# Varying a nanobody against a PP2C family phosphatase

The target was a PP2C family serine/threonine-protein phosphatase from Bacillaceae.

Target sequence: MIEEHSVDQRIDLSTFQRSKIEGQCNGDSFFTKETDDYFVCLVADGLGSGQLAHDASTKAVKVVEEHHDDDVEMLVQRCNQALSNTRGAVLTLFKVHFKSNVLEYCGVGNIRLIIGLPSGKLIHAIPKTGFLSGKPTKLQVRQVDYPEGSMFVAYSDGVELSSPDKRNVMRARSPKIAASLLKQKALATKDDMTCVIGKLT

Starting nanobody, numbered sequentially along the chain: EVQLVESGGGVVQPGGSLRLSCAASGFTFSDYGSAWYRQAAGIERELIASIMIAGYAYYVDSVKGRFTISRDNSENTMYLQMNSLRAEDTGLYYCARLDNIFEENAYWGQGTLVTVSS

Here is the predicted structure of the unmutated complex.
Amino acid sequence: MIEEHSVDQRIDLSTFQRSKIEGQCNGDSFFTKETDDYFVCLVADGLGSGQLAHDASTKAVKVVEEHHDDDVEMLVQRCNQALSNTRGAVLTLFKVHFKSNVLEYCGVGNIRLIIGLPSGKLIHAIPKTGFLSGKPTKLQVRQVDYPEGSMFVAYSDGVELSSPDKRNVMRARSPKIAASLLKQKALATKDDMTCVIGKLT
Amino acid sequence: EVQLVESGGGVVQPGGSLRLSCAASGFTFSDYGSAWYRQAAGIERELIASIMIAGYAYYVDSVKGRFTISRDNSENTMYLQMNSLRAEDTGLYYCARLDNIFEENAYWGQGTLVTVSS
Repeated sequence: MIEEHSVDQRIDLSTFQRSKIEGQCNGDSFFTKETDDYFVCLVADGLGSGQLAHDASTKAVKVVEEHHDDDVEMLVQRCNQALSNTRGAVLTLFKVHFKSNVLEYCGVGNIRLIIGLPSGKLIHAIPKTGFLSGKPTKLQVRQVDYPEGSMFVAYSDGVELSSPDKRNVMRARSPKIAASLLKQKALATKDDMTCVIGKLT
Repeated sequence: EVQLVESGGGVVQPGGSLRLSCAASGFTFSDYGSAWYRQAAGIERELIASIMIAGYAYYVDSVKGRFTISRDNSENTMYLQMNSLRAEDTGLYYCARLDNIFEENAYWGQGTLVTVSS
């Protein structure tokens, strides 16, 4: 089990990652970075299992680590190109832009993103079906208003959250508390899981 | 009752310009994100431009630099200025209120037809 917590300035961040088989590679990978102008998050899951899945998701991470100042659509296209000669991966990529208070999102596959607004409204981002493996694909990029106090939870498909569970996680006072609630659900499912939880302060 | 009414469509030659309007009633544009979609024959509607509550605008690559989304809050109206029109811009144009990031929003106009032909 690998988890991290950040008290960094704009995004209060907590992460949690667990492998299905103890001691084996998790096929999921993630990357986060905060700059003065934006926060970027990638969650990627390689198709298949084991080292090949991990290698695929890691290629997506390297693209975003190297090119995160590109816009979301360009980043996902670069990830797609890098996934040539792999079995492919699914991913969700988003940026939170601090000047505009806008979250910009693109997803392919089944990695979930939930946004909780300060009003209590939940927004569920549904990624485009399919996967990325280097073949040309039309991407759908979306923007949503994301004011201070908004929270996100991005998680891989290892956990099914009920509506009450989603509400409890999104109402948590901090990403650290939300991560604790998600860890309890992850222990019950026995699957690979990657969760990235953040709150814009 | 929320209503959106598009206007300003028509027939134009390639390289020409049109300005589409979307008049809203039953809600205030400044309280929501809003968007323009287009639908070519035989294809699902596609998002082409959006404007957020704070006024930041976003565009798909195929229209970036040619189209400008804007709104006039005093008239409760959203606009799409379309310049340098191409044949592939032909289609039915809809305005929408963005309640979430899916095209399943219940608040669409009837659409206005844009035909670009030589």

All structures and binding changes here came from computational prediction, not from laboratory measurement.

## Step 1: Y58L

The first substitution put leucine in place of the nanobody's Y58, a CDR2 residue that rested against target V102 and Q143. It was predicted to weaken binding sharply, and the starting design stayed. The variant could not be placed confidently on the target, perhaps because leucine lacks the reach and flat face of an aromatic ring.

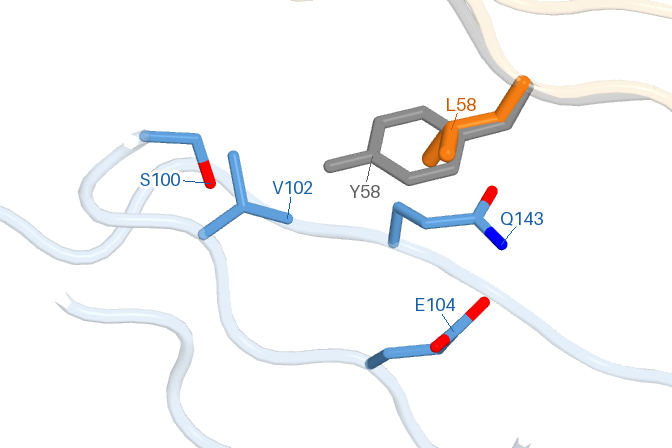
Y58L overlaid on the earlier pose near target V102 and Q143, with the old side chain in gray, the new one in orange and target residues in blue. In every panel, a dashed line is a polar contact in that particular model; the description keeps to bonds found in a majority of the models.

## Step 2: M52A/E103D

In the nanobody, CDR2's M52 lay across target V102, Q143, V144 and D145, while CDR3's E103 had no consistent partner. Shortening both greatly weakened predicted binding, and no reliable complex emerged. Losing methionine's long, nonpolar side chain was the likelier cause, though the pair did not isolate it.

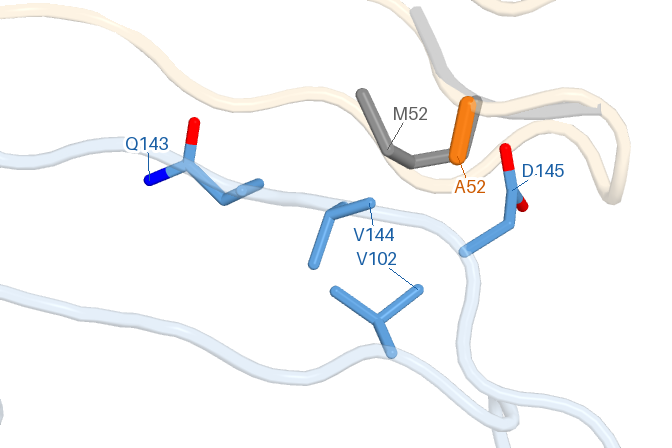
M52A on the earlier pose, with target V102, Q143, V144 and D145.

## Step 3: D99Q/F102N

Two CDR3 residues became amides: D99, which hydrogen-bonded to the backbone of target K121, and F102, which leaned on target A125 and I126. Predicted binding was much weaker. With no trustworthy pose, the effect of removing a charge could not be separated from that of removing a ring.

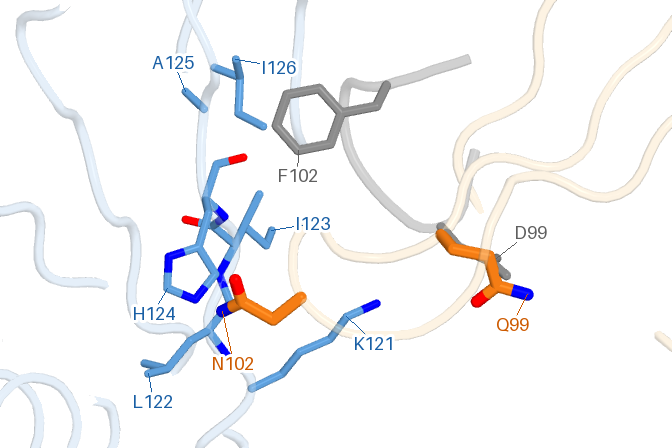
D99Q/F102N on the earlier pose, beside target K121 through I126.

## Step 4: F102W

Here the nanobody's F102 alone changed, offering tryptophan to target A125 and I126. This was predicted to weaken binding severely, leaving no dependable binding geometry. The larger double ring may have been too bulky for this part of the interface.

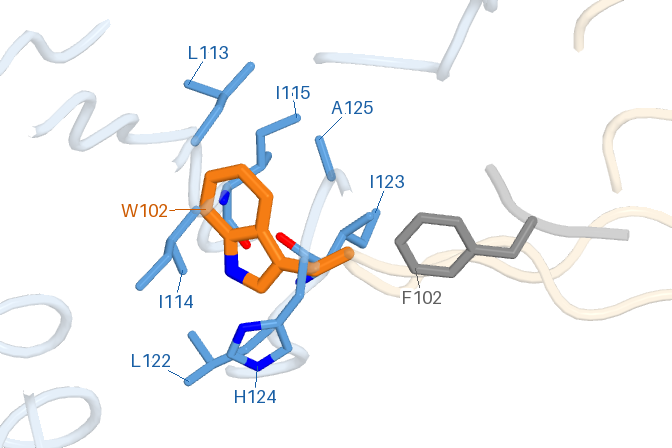
F102W on the earlier pose, near target L113 through I115 and L122 through A125.

## Step 5: I101Y

Tyrosine replaced CDR3's I101, which touched target V144. The result was a large loss of predicted binding, with no clear placement for the nanobody. A rigid ring tipped with a polar hydroxyl plausibly suited this nonpolar spot less well than compact isoleucine.

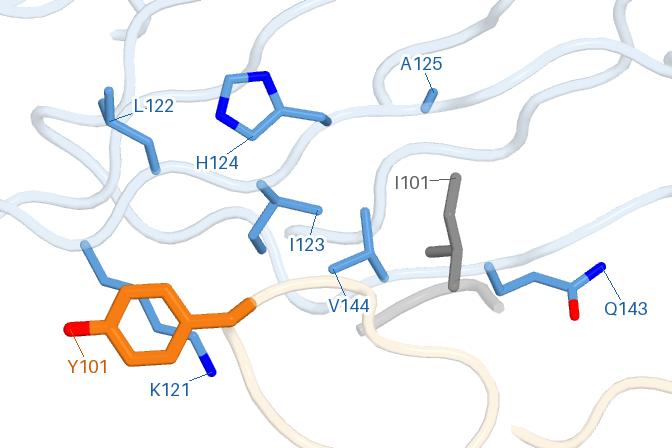
I101Y on the earlier pose, with target I123, H124, A125 and V144.

## Step 6: I101F/F102T

This pair moved CDR3's phenylalanine back one position, changing both I101, next to target V144, and F102, next to target A125 and I126. Modelled binding weakened markedly, so the starting design remained the best design so far. No reliable structure showed why, although crowding by a ring at nanobody position 101 would also fit step 5.

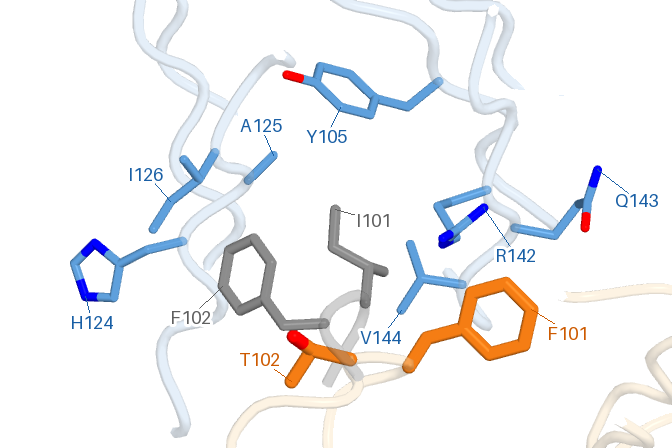
I101F/F102T on the earlier pose, near target Y105, A125, I126 and V144.

## Step 7: F102G/E103D

Glycine removed the nanobody's F102 side chain from target A125 and I126, while the unengaged E103 beside it became aspartate. The pair was predicted to strengthen binding, and both substitutions were carried forward.

The nanobody's G102 made no lasting contact and its D103 only grazed target R142, so these contacts did little to explain the gain. Glycine's small size and backbone freedom may have let CDR3 settle better, but neither substitution was tested alone.

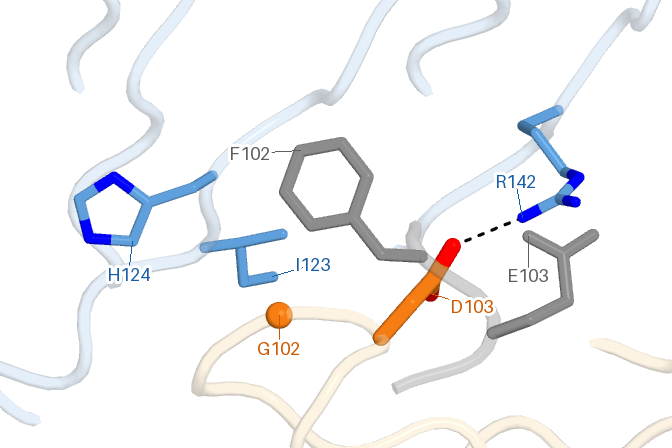
F102G/E103D with the old nanobody overlaid on the new pose, near target I123, H124 and R142.

## Step 8: I53Y/D99L

CDR2's I53 sat against target D145 and hydrogen-bonded to it through the backbone, while CDR3's D99 now just brushed target I123. Replacing them with tyrosine and leucine made predicted binding far weaker than in the best design so far. The pose was uncertain, and either the added bulk or the lost charge could have been responsible.

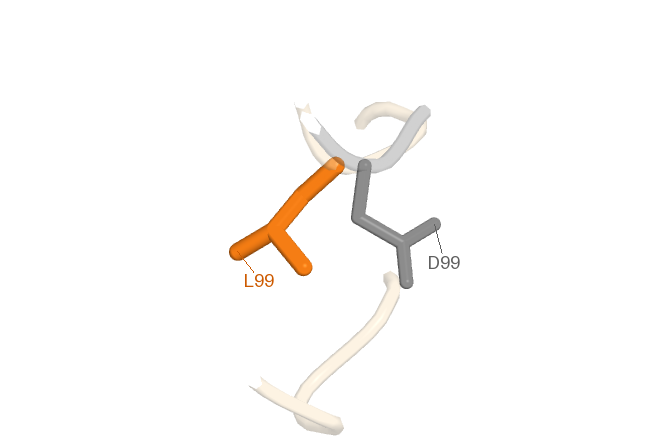
D99L on the earlier pose, with no target residue near enough to draw.

## Step 9: I53R/Y58S

Within CDR2, arginine replaced I53 beside target D145, and serine replaced Y58 over target V102 and Q143. Predicted binding fell steeply. Arginine can pair with aspartate, but no convincing complex supported that here. As in step 1, losing the tyrosine ring may have been costly, though the arginine could have contributed.

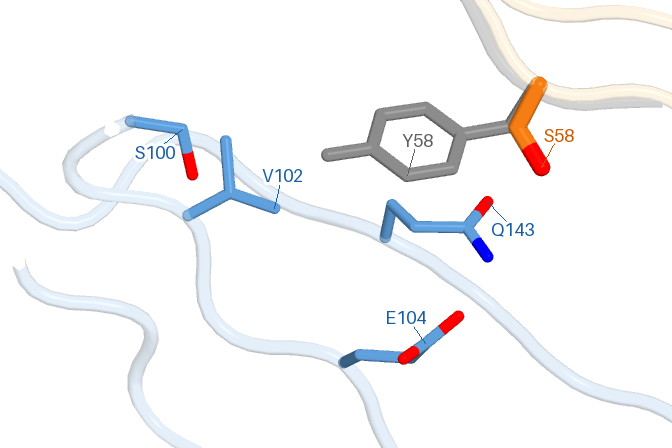
Y58S on the earlier pose, with target S100, V102, E104 and Q143.

## Step 10: Y32V/S50G

This step trimmed two residues with only glancing contacts, CDR1's Y32 at target K121 and CDR2's S50 at target Q143. It was predicted to weaken binding drastically and gave no settled pose. Such light contacts did not explain the loss; one or both residues may have helped support the nanobody's loops.

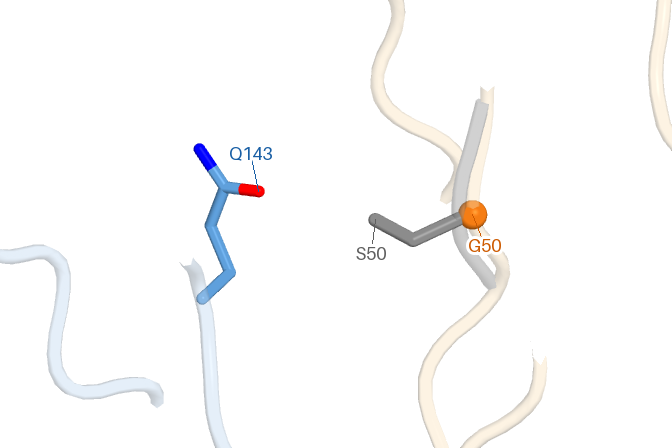
S50G on the earlier pose, beside target Q143.

## Step 11: A54R

CDR2's A54, which scarcely reached target D145, became arginine. Predicted binding strengthened, making this the best design so far.

The arginine hydrogen-bonded to the backbone of target K99 and lay along target S100 and N101. Nearby, the nanobody's Y56 gained packing against target H97 and V102 and a hydrogen bond to target E104, while its Y58 lost contact with target V102. The longer side chain probably helped by reaching a target loop that alanine could not.

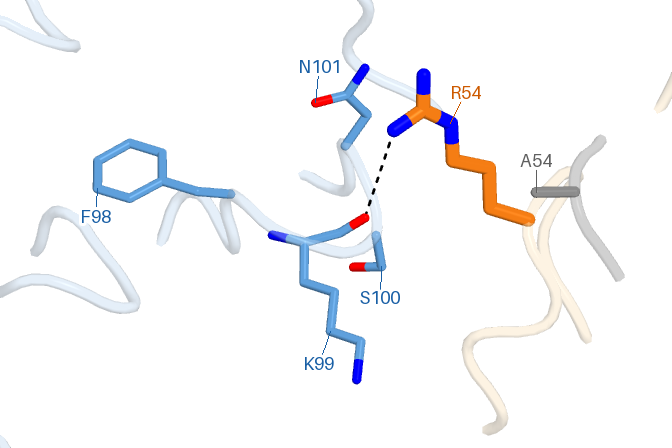
A54R beside target F98, K99, S100 and N101.

## Step 12: M52F/D103R

The nanobody's M52 still covered target V102 and Q143 through D145, and its D103 now formed a salt bridge with target R142. Changing them to phenylalanine and arginine was predicted to weaken binding heavily, with no credible pose. The reversed charge may have repelled target R142, and a stiff ring may have fitted less well than flexible methionine.

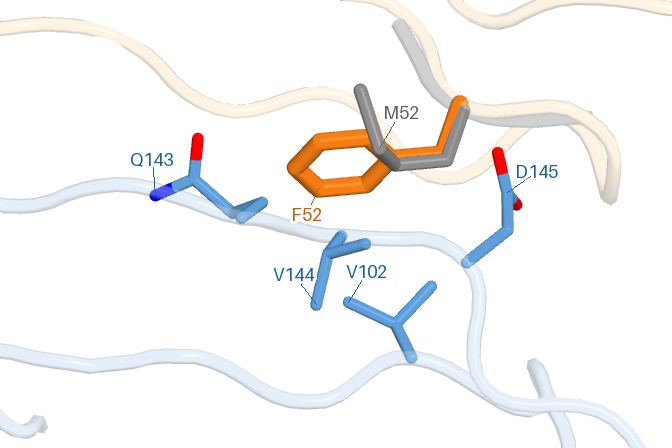
M52F on the earlier pose, with target V102, Q143, V144 and D145.

## Step 13: I53F/Y56D

Phenylalanine replaced CDR2's I53 at target D145. Aspartate replaced the same loop's Y56, which contacted target H97, S100, V102 and E104 and hydrogen-bonded to the first and last of these. Computed binding became much weaker, and the nanobody's placement was unresolved. Trading a broad ring for a negative charge near target E104 was a plausible cause, as was extra bulk at nanobody position 53.

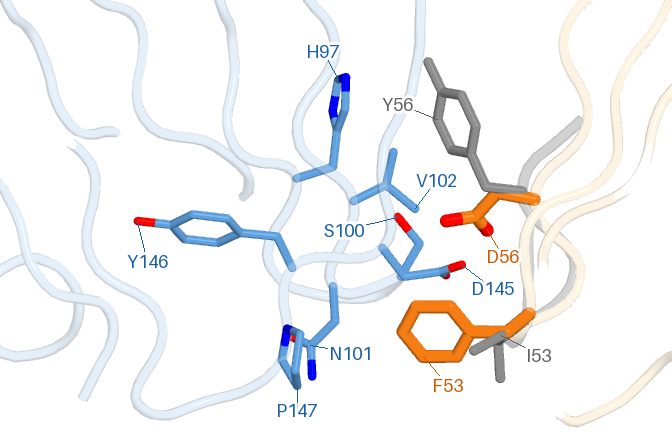
I53F/Y56D on the earlier pose, near target H97, S100, V102 and D145.

## Step 14: G55D/N100D

Aspartates went in at CDR2's G55, which had no regular target contact, and CDR3's N100, which rested on target I123. Together they greatly weakened predicted binding and left no reliable pose. A charge beside nonpolar isoleucine may have been unfavorable, or the CDR2 turn may have needed glycine's flexibility.

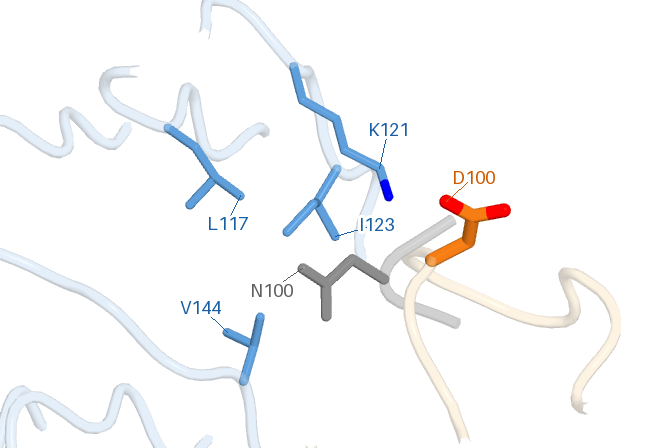
N100D on the earlier pose, with target L117, K121, I123 and V144.

## Step 15: S34M/R54K

CDR1's S34, with no stable target contact, became methionine. CDR2's R54, which engaged target K99, S100 and N101, became lysine. The combination was predicted to strengthen binding and became the best design so far.

The methionine made no steady contact either, and the lysine kept only the packing against target N101. The pose shifted: nanobody Y58 regained target V102, nanobody Y56 stopped packing against target H97 and V102, and nanobody S50 lost a hydrogen bond to target Q143. These changes did not readily explain the gain. Methionine might have acted within the nanobody, but its effect was not isolated.

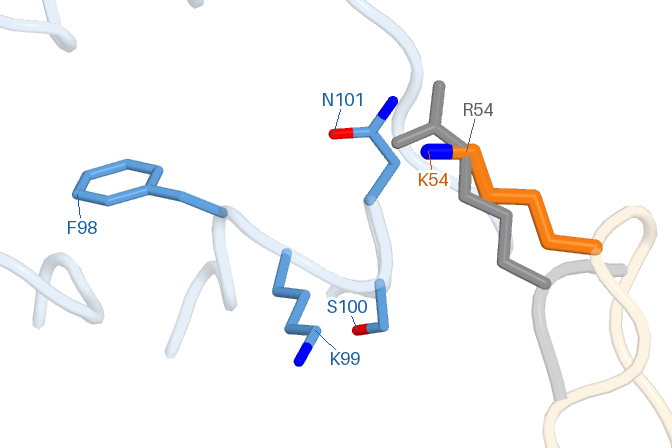
R54K beside target F98, K99, S100 and N101.

## Step 16: K54R/I101F

The nanobody's K54, against target N101, returned to arginine, and its I101 became phenylalanine. By now that isoleucine nestled among target Y105, I123, A125, R142 and V144, with a backbone-to-backbone hydrogen bond to target H124. Predicted binding weakened, and the pair was not kept.

Arginine recovered its contacts with target K99 and S100. Phenylalanine touched more of the target, including L103 and I115, but the backbone bond to target H124 disappeared. The ring may have pushed CDR3 out of line with that strand, which would fit the earlier losses with aromatics here, although arginine's share remained unknown.

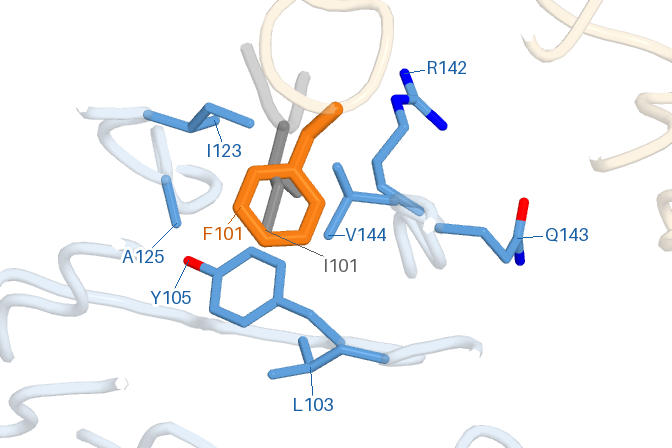
I101F among target L103, Y105, I123, A125, R142 and V144.

## Step 17: K54R/D99I

Arginine again replaced the nanobody's K54 at target N101, this time with isoleucine replacing its D99, now salt-bridged to target K121. This was predicted to weaken binding sharply, and no dependable complex resulted. Since arginine had been accommodated at this position before, losing the salt bridge was the likelier cause.

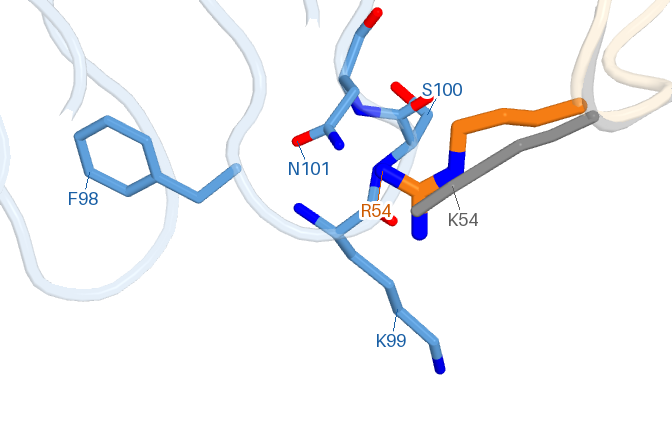
K54R on the earlier pose, with target F98, K99, S100 and N101.

## The final design and what the predictions favor

The best design overall came from step 15. It carried S34M/A54K/F102G/E103D relative to the start and was predicted to bind far more strongly, with a confidently modelled interface.

Final sequence: EVQLVESGGGVVQPGGSLRLSCAASGFTFSDYGMAWYRQAAGIERELIASIMIKGYAYYVDSVKGRFTISRDNSENTMYLQMNSLRAEDTGLYYCARLDNIGDENAYWGQGTLVTVSS

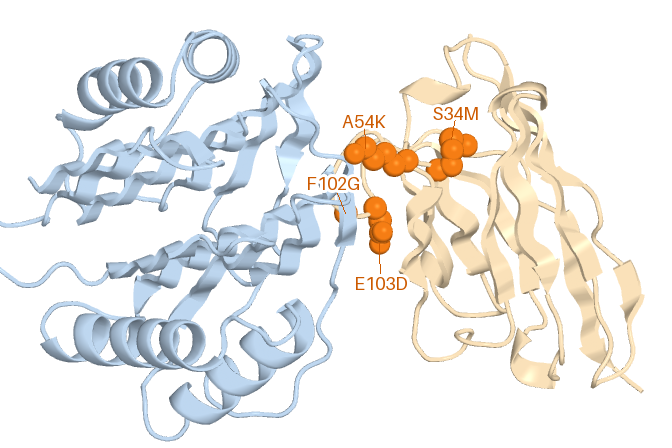
The final complex, with the target in pale blue, the nanobody in pale orange and side chains that differ from the start as orange spheres.

The predictions favor a nanobody that grips this largely strand-built surface with CDR2 and CDR3. In CDR2, that means flexible, nonpolar M52 over target V102 and Q143 through D145, aliphatic I53 at target D145, and aromatic Y56 and Y58 at target S100, V102 and Q143. Nanobody position 54 suits a long, basic side chain that reaches target N101.

In CDR3, they favor compact, hydrophobic I101, which, like its neutral neighbor N100, hydrogen-bonds to the backbone of target H124. On either side, the nanobody's acidic D99 and D103 pair with target K121 and R142, and glycine fills the loop's position 102.

They argue against aromatic rings at nanobody position 101, tryptophan at 102 and loss of the ring at 58. Less directly, because the evidence came from paired substitutions, they also discourage replacing the nanobody's M52, I53 or Y56, or removing either of those CDR3 acids. Extra contacts alone did not guarantee stronger predicted binding.